# A nanobody on the helices of a bacterial histidine kinase

We begin with a nanobody of 113 residues, modelled against a largely helical surface. Its target is a HAMP domain-containing histidine kinase from a Chitinophagaceae bacterium, possibly just one domain of it.

Here is the target: MKNMIAEQQTTSRLFQLVEQLVRSSQPSLTKSHSCVVNDIPEDLLVHTDQEMLSTVISGMLGIAITNAKDSCIRISATMNSNMVNLDLRDYNRFNSYSSASGLRHMQTLVSRIGGTLALVSRRQGEKTIALSFPCRQDAA

And here is the starting design: QVQLVESGGGLVQPGRSLRLSCAASGYISPLSPMAWYRQAPGKQRELVASIYTPRITLYADSVKGRFTISRDNGKNTVYLQMNSLKPEDTAVYYCNVPTGDYWGQGTQVTVSS

Backbone model:
């Protein structure tokens, strides 16, 4: 995975990384009357550039929270082979993400970790910001 | 609602410097990126610089090494320090918050000998 050759790659628990980002977002969440539920498995390990991944996830949270009102945002992740799929989902039918341009702005940063970022709508009123990026599975 | 107001533009000679400021009214999350775009006459608007965190910034190739974006979350303000200005930097510069698609009215920068 040539574009993942960075001197700062480390192994981290994805759940803990996301918990830290959610805590730093509390003022914004309070202002929008919203919350984040972290459904990531606590034992999911990722080996990647942690600062870049944190920045990507922070941007995804920023997009979701900026457009949220009275929302419950759920974050989940799975790993298949060497690909991590991380979703931010908003189940409130009366709220929607409005900013495809924000996602396009994030695409350059996401590509630096070899990933893709998309906004998907599988059901009316549900919006998902979906991140996929390559990563090695590490044993705990 | 967020309103963005740019300032600091002007007419300068090549090689000189300008510092643009963009003040926001209303709340902008510290997690939200902020950006500068520019548009020269007859051309499409292009990204100049983005700031995501103090340590993670992006620049157009044409301005790398000459321009620096920075942010003061306490003042709800983003800056663009523009050094070694060239005639091709002549444009209207717009402040942008991509996550909410907010744009300022722009400030003119003219670099002319």
């Amino acid at each position: 995975m040539k574009n993942m050759i960075a001197e700062q790659q480390t192994t981290s628990r994805l759940f803990q990384l996301v918990e830290q980002l959610v805590r730093s977002s509390q003022p914004s969440l309070t202002k929008s009357h919203s919350c984040v539920v972290n459904d990531i498995p606590e034992d999911l390990l990722v080996h990647t550039d942690q600062e870049m991944l944190s920045t990507v996830i922070s941007g995804m949270l920023g997009i979701a929270i900026t457009n949220a009102k009275d929302s419950c945002i759920r974050i989940s992740a799975t790993m298949n082979s060497n690909m991590v799929n991380l979703d931010l989902r908003d189940y409130n039918r009366f709220n929607s993400y409005s900013s495809a341009s924000g996602l396009r702005h994030m695409q350059t940063l996401v590509s630096r970790i070899g990933g893709t970022l998309a906004l998907v709508s599988r059901r009316q009123g549900e919006k998902t910001i979906a991140l996929s990026f390559p990563c090695r599975q590490d044993a705990a | 609602q967020v309103q963005l107001v740019e300032s600091g533009g002007g007419l300068v000679q090549p090689g000189r410097s300008l510092r643009l400021s963009c003040a926001a009214s209303g709340y902008i999350s510290p997690l939200s990126p902020m950006a500068w775009y520019r548009q020269a006459p007859g051309k499409q608007r292009e990204l100049v610089a983005s700031i995501y965190t103090p340590r993670i910034t992006l620049y157009a190739d044409s301005v790398k090494g000459r321009f620096t974006i920075s942010r003061d979350n306490g003042k709800n303000t983003v800056y663009l320090q523009m050094n070694s200005l060239k005639p091709e930097d002549t444009a209207v510069y717009y402040c942008n918050v991509p996550t909410g698609d907010y744009w300022g009215q722009g400030t003119q920068v003219t670099v002319s000998s």

Numbering runs sequentially along each chain and follows no antibody scheme. Every structure and change in binding here is computed by a prediction model, and none is measured.

Let's see how the binder sits. In CDR1, Tyr27 hydrogen-bonds to target Ser28. In CDR2, Tyr52 lies against target Thr55, His105, Met106 and Leu109, while Arg55 pairs with target Glu51. In CDR3, Thr99 rests on target Gly62 and Ile63. Each trial edits the best design so far, which we call the parent.

## CDR1 and its neighbouring loops

Our first edit is Ser29Phe, in CDR1. The variant is predicted to associate with the target more readily than the parent. The serine only grazes target Ser28, whereas the phenyl ring lies across target Ser25, Ser28, Leu61, Gly62 and Ile65. It probably covers a partly nonpolar patch where the glycine leaves room. Binder Arg55 also gains a salt bridge to target Asp49. We carry Phe29 forward.

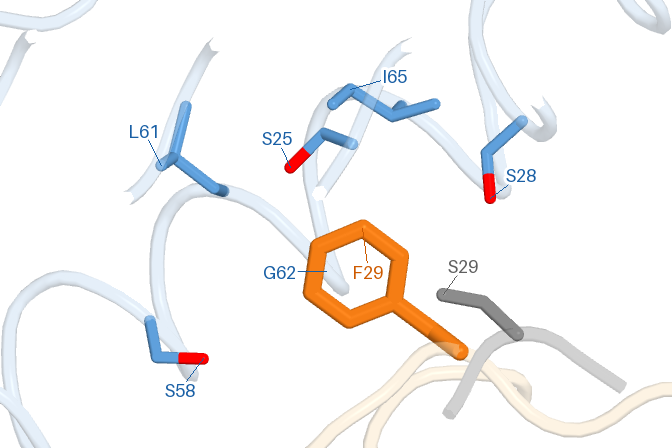
Ser29Phe is shown with the old side chain gray, the new one orange, and target Ser25, Ser28, Leu61, Gly62 and Ile65 blue. Only one of the repeated predictions is pictured each time, with dashes for its possible hydrogen bonds; only those that persist from model to model count as bonds in the text.

Next comes Pro33His, also in CDR1. As a result of this edit, predicted affinity decreases. The proline has no lasting contact, and the histidine adds a hydrogen bond to target His105. But binder Tyr52 loses a hydrogen bond and packing with that same residue, and binder Thr99 comes off target Ile63. The new bond seems not to pay for the disturbance, so the parent stays.

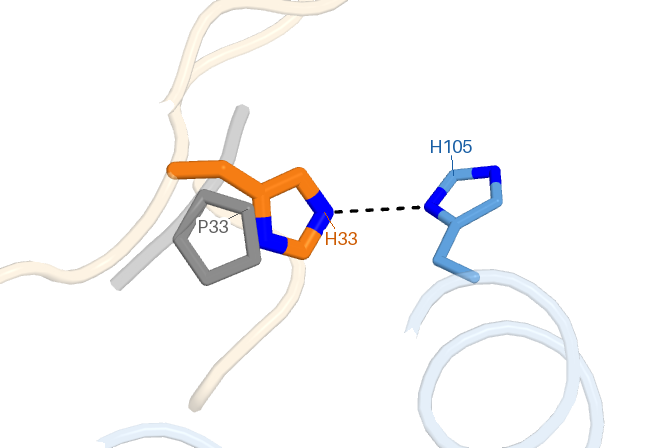
Pro33His appears beside target His105.

Now we take Tyr27Gln + Tyr52Leu, spanning CDR1 and CDR2. The pair leaves the nanobody a far weaker binder in the prediction. Gln27 lets go of target Ser28. Leu52 still reaches target Thr55 and Leu109, but loses His105 and Met106, and binder Tyr37 also loses its hydrogen bond to target His105. Leucine's shorter reach and missing hydroxyl may matter, though this trial cannot separate the edits. Neither is kept.

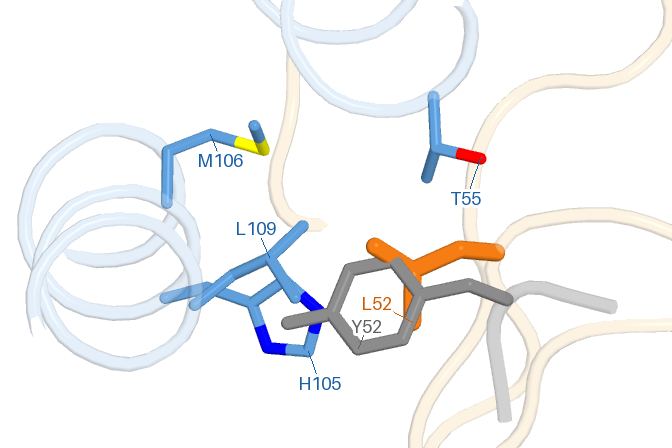
Tyr52Leu is shown with target Thr55, His105, Met106 and Leu109.

What about Tyr27Glu alone? With it in place, modelled binding is about the same as for the parent. The tyrosine's hydrogen bond and packing with target Ser28 give way to a salt bridge with target Lys31. That looks like an even trade, and we keep Tyr27.

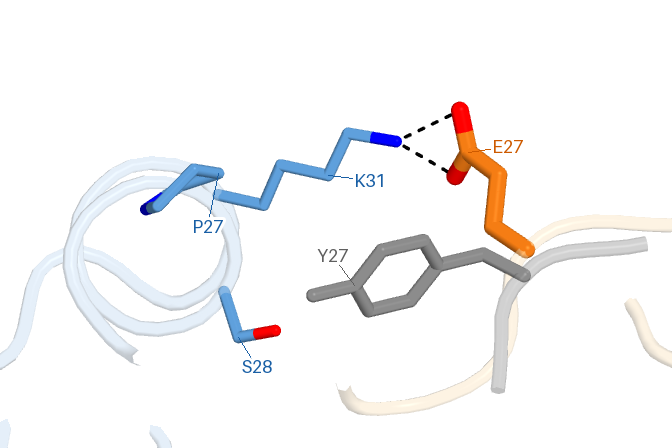
Tyr27Glu is shown with target Pro27, Ser28 and Lys31.

Over in CDR3, the Thr99Ser variant is built from the parent, and it is predicted to be the weaker binder. Threonine sits against target Gly62 and Ile63, while serine only brushes them and their surroundings. The difference is a methyl group, which probably supplies the close nonpolar fit. Thr99 stays.

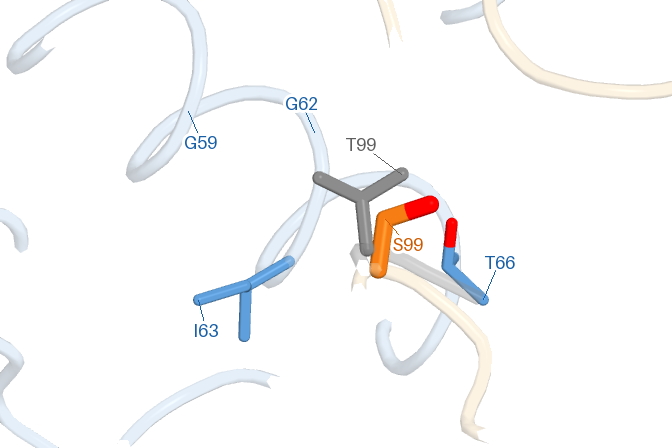
Thr99Ser appears with target Gly59, Gly62, Ile63 and Thr66.

Back in CDR1, we try Pro30Thr. This variant is expected to associate less readily than the parent. The proline merely skims target Ser24, Ser28 and Ser58, and the threonine holds nothing, so direct contacts explain little. Binder Phe29 does lose target Leu61, which suggests that the rigid proline helps position its neighbour. We keep Pro30.

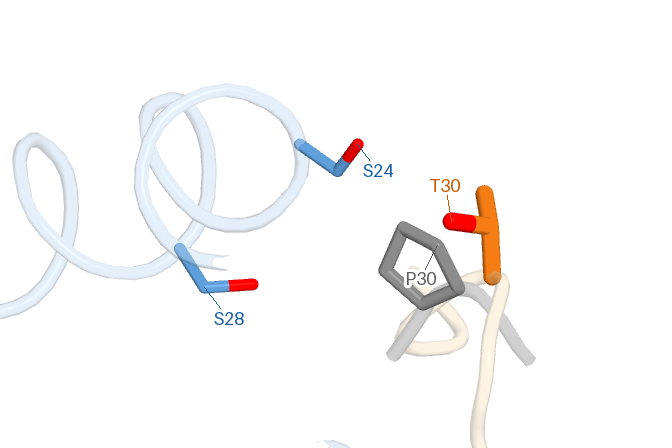
Pro30Thr is shown beside target Ser24 and Ser28.

## The aromatic positions of CDR1 and CDR2

We turn to Tyr52Glu in CDR2. As a result of this edit, computed affinity falls sharply. The tyrosine lies against target Thr55, His105, Met106 and Leu109 and hydrogen-bonds to the histidine. With glutamate, the model cannot place the binder reliably, so we have no new contacts to read. Plausibly, this partly nonpolar surface cannot accommodate a charge in place of a ring. The edit is dropped.

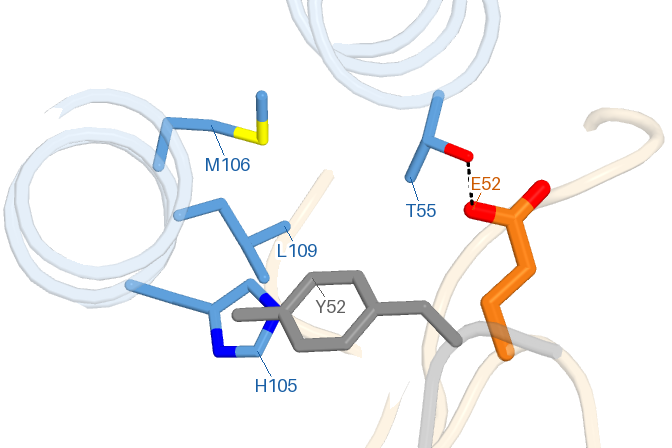
Tyr52Glu is shown with target Thr55, His105, Met106 and Leu109.

In CDR1, Phe29Asp leaves the nanobody a weaker binder, by prediction. The ring's packing across the patch around target Gly62 and Ile65 disappears, and the aspartate only grazes target Ser24. Binder Tyr27 also loses its hydrogen bond to target Ser28. A short, charged side chain presumably prefers water to this patch, and the parent stands.

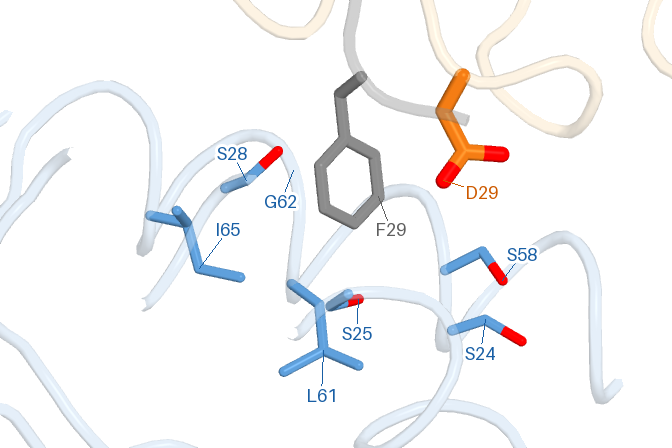
Phe29Asp appears with target Ser24, Ser25, Ser28, Leu61, Gly62 and Ile65.

Now consider Tyr52Lys. With it in place, predicted binding is far weaker than for the parent. The tyrosine's seat between target Thr55 and His105 gives way to no dependable arrangement at all. Since both charges fare badly, the likely problem is burying a charge and losing the ring, whatever the sign. Tyr52 stays.

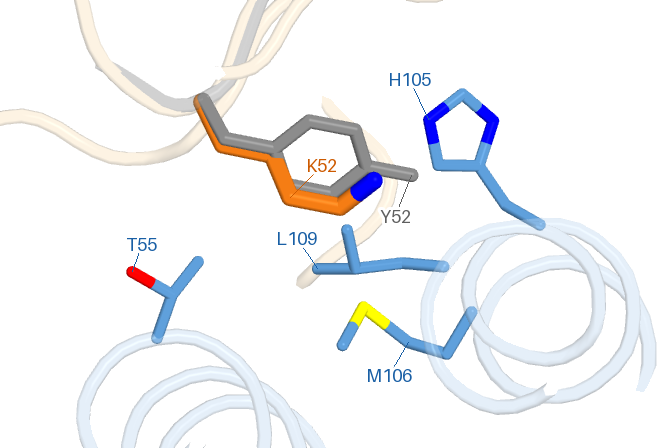
Tyr52Lys is laid onto the parent's pose, with target Thr55, His105, Met106 and Leu109.

The Tyr27Trp variant comes from the same parent, and it is modelled as neither stronger nor weaker. Tryptophan gives up the hydrogen bond to target Ser28 and only brushes that residue and target Lys31. Elsewhere, binder Tyr102 gains packing against target Thr66, while binder Phe29 and Leu31 lose some of theirs. Position 27 seems tolerant, and we retain its tyrosine.

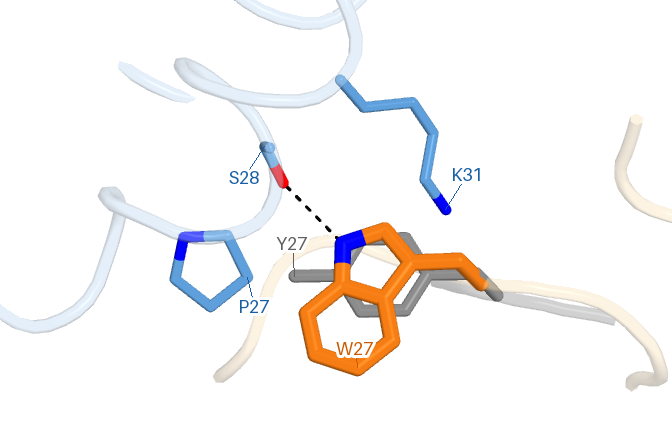
Tyr27Trp is shown with target Pro27, Ser28 and Lys31.

Next is Phe29Val. This variant is predicted to associate about as readily as the parent. Valine no longer lies against target Ser25, Ser28 or Leu61, but keeps Gly62 and Ile65. We can infer that nonpolar cover on that smaller spot supplies much of what the ring offers. The parent keeps Phe29.

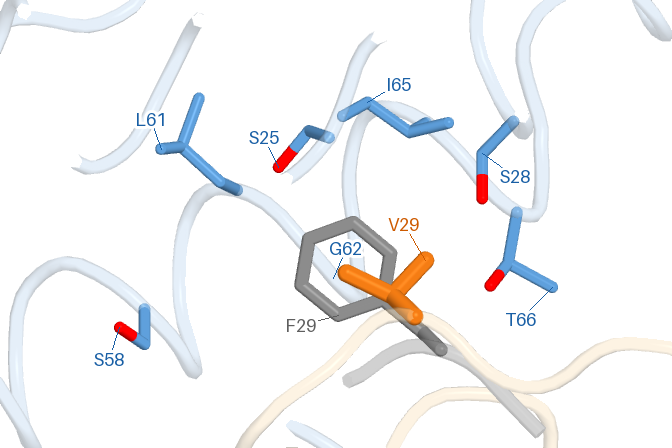
Phe29Val appears with target Ser25, Ser28, Leu61, Gly62 and Ile65.

We now combine Thr53Trp + Tyr102Leu, in CDR2 and CDR3. As a result, expected affinity decreases. Thr53 hydrogen-bonds to target Glu51, whereas Trp53 leans on target Leu21 and bonds through its backbone to target Thr55. Leu102 loses the tyrosine's faint touch on target Thr66. The salt bridge from binder Arg55 to target Asp49 goes too. The bulky tryptophan may shift the fit, but we cannot blame either edit alone, and both are dropped.

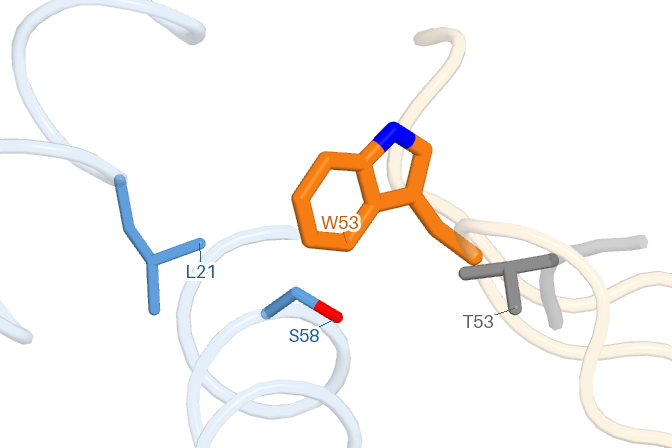
Thr53Trp is shown with target Leu21 and Ser58, the parent laid onto the new pose.

In CDR1 again, Phe29Tyr leaves the nanobody a stronger binder in the prediction. The ring still covers target Ser25, Ser28, Gly62 and Ile65, though no longer Leu61, and there is a new hydrogen bond to Ser25. Binder Tyr27 also settles against target Lys31. Tyrosine probably suits a nonpolar patch edged with serines, since its hydroxyl can engage the edge. We carry Tyr29 forward.

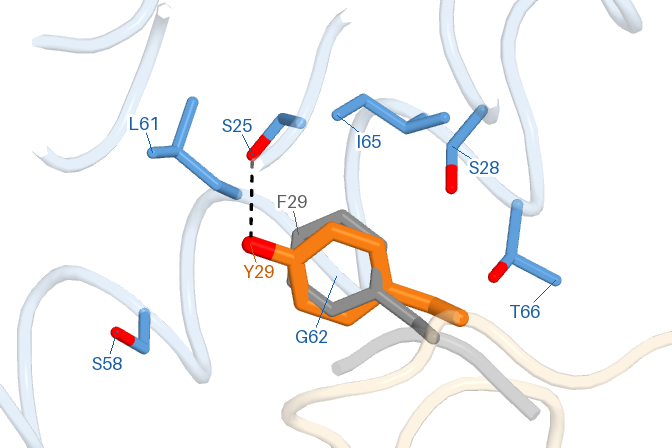
Phe29Tyr is shown with target Ser25, Ser28, Leu61, Gly62 and Ile65.

Then we try Tyr29Ser + Thr57Glu, in CDR1 and CDR2. With both in place, computed binding is far weaker than for the parent. Ser29 keeps none of the tyrosine's contacts, and binder Tyr27 loses its bond to target Ser28. Thr57 only skims target Arg112, and Glu57 forms no lasting salt bridge with it. Our first trial suggests that losing the ring contributes, but the glutamate's share is unknown. Neither edit is kept.

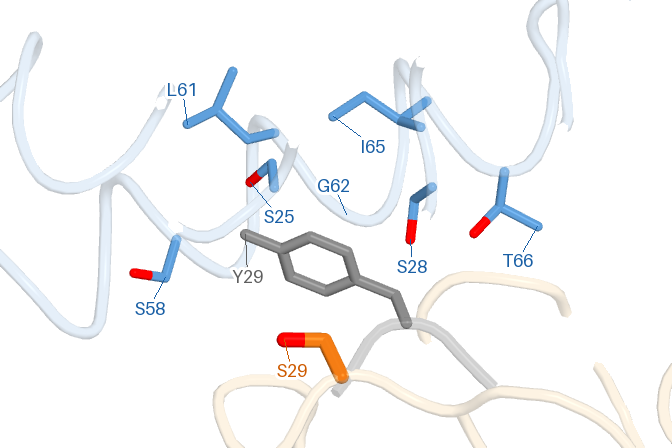
Tyr29Ser appears with target Ser25, Ser28, Leu61, Gly62 and Ile65.

## CDR2 around Ile56

The Ile56Pro variant is built from the Tyr29 parent, and it is predicted to be much the weaker binder. Isoleucine nestles against target Glu51, Met52 and Thr55, while the proline variant has no trustworthy placement. Proline removes the branched side chain and constrains the backbone, and either could upset the loop. Ile56 stays.

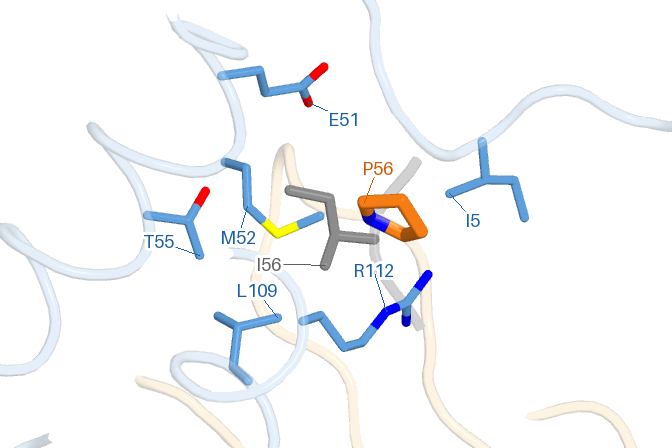
Ile56Pro is laid onto the parent's pose, with target Glu51, Met52, Thr55 and Leu109.

On either side of that position, we make Arg55Met + Leu58Ile. The variant is predicted to associate more readily than the parent. Met55 gives up the salt bridge to target Glu51 and hardly touches it. Ile58 keeps target Thr108 and exchanges Arg112 for Leu109, a more nonpolar partner. Meanwhile, binder Tyr52 loses its packing against target His105 and Met106 and its bond to that histidine's backbone. These contacts don't readily explain the gain, and neither edit is tested alone. We carry both forward.

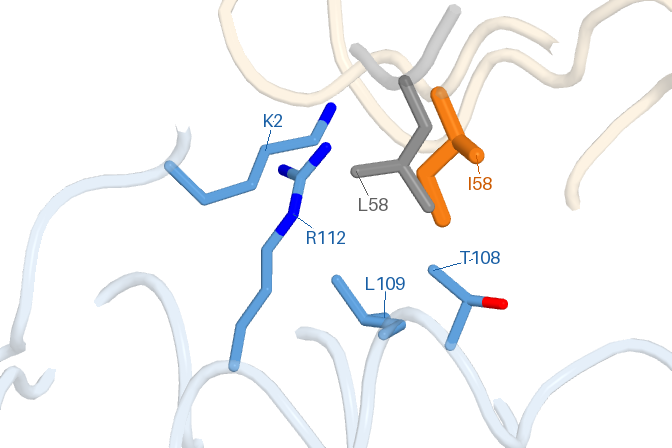
Leu58Ile is shown with target Lys2, Thr108, Leu109 and Arg112.

## The whole interface

The best design overall is Ser29Tyr + Arg55Met + Leu58Ile. It is predicted to bind far better than the start, and its interface is modelled with confidence.

Here is its sequence: QVQLVESGGGLVQPGRSLRLSCAASGYIYPLSPMAWYRQAPGKQRELVASIYTPMITIYADSVKGRFTISRDNGKNTVYLQMNSLKPEDTAVYYCNVPTGDYWGQGTQVTVSS

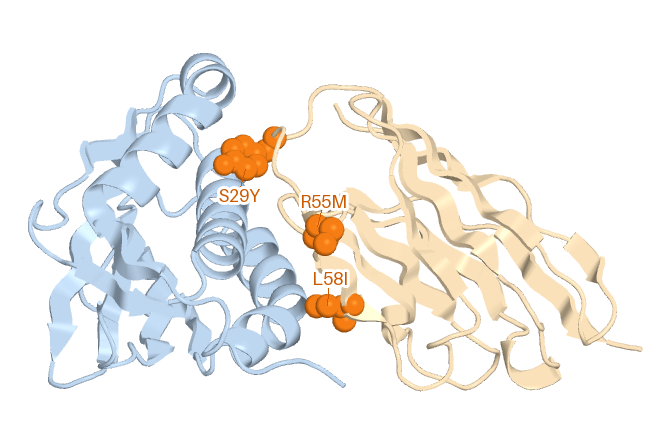
The whole complex shows the target in pale blue and the binder in pale orange, with Ser29Tyr, Arg55Met and Leu58Ile as orange spheres.

So what does this target want? At binder position 29, the predictions favor nonpolar cover over the patch around target Gly62. Valine does about as well as phenylalanine, and tyrosine, which also bonds to target Ser25, does best. In CDR2 they favor Tyr52 against target Thr55 and Leu109, Ile56 against target Met52 and Thr55, and Met55 and Ile58 as a pair. In CDR3 they favor Thr99, with its methyl group, over target Gly62 and Ile63. Binder Tyr37 and Pro98 meet target His105 in the final model, though neither is varied, and binder position 27 accepts tyrosine, glutamate or tryptophan.

The predictions argue against giving the binder a charge at 52, serine or aspartate at 29, or proline at 56. They also favor keeping its Pro30 and Pro33, which hardly touch the target but may hold in place the side chains that do.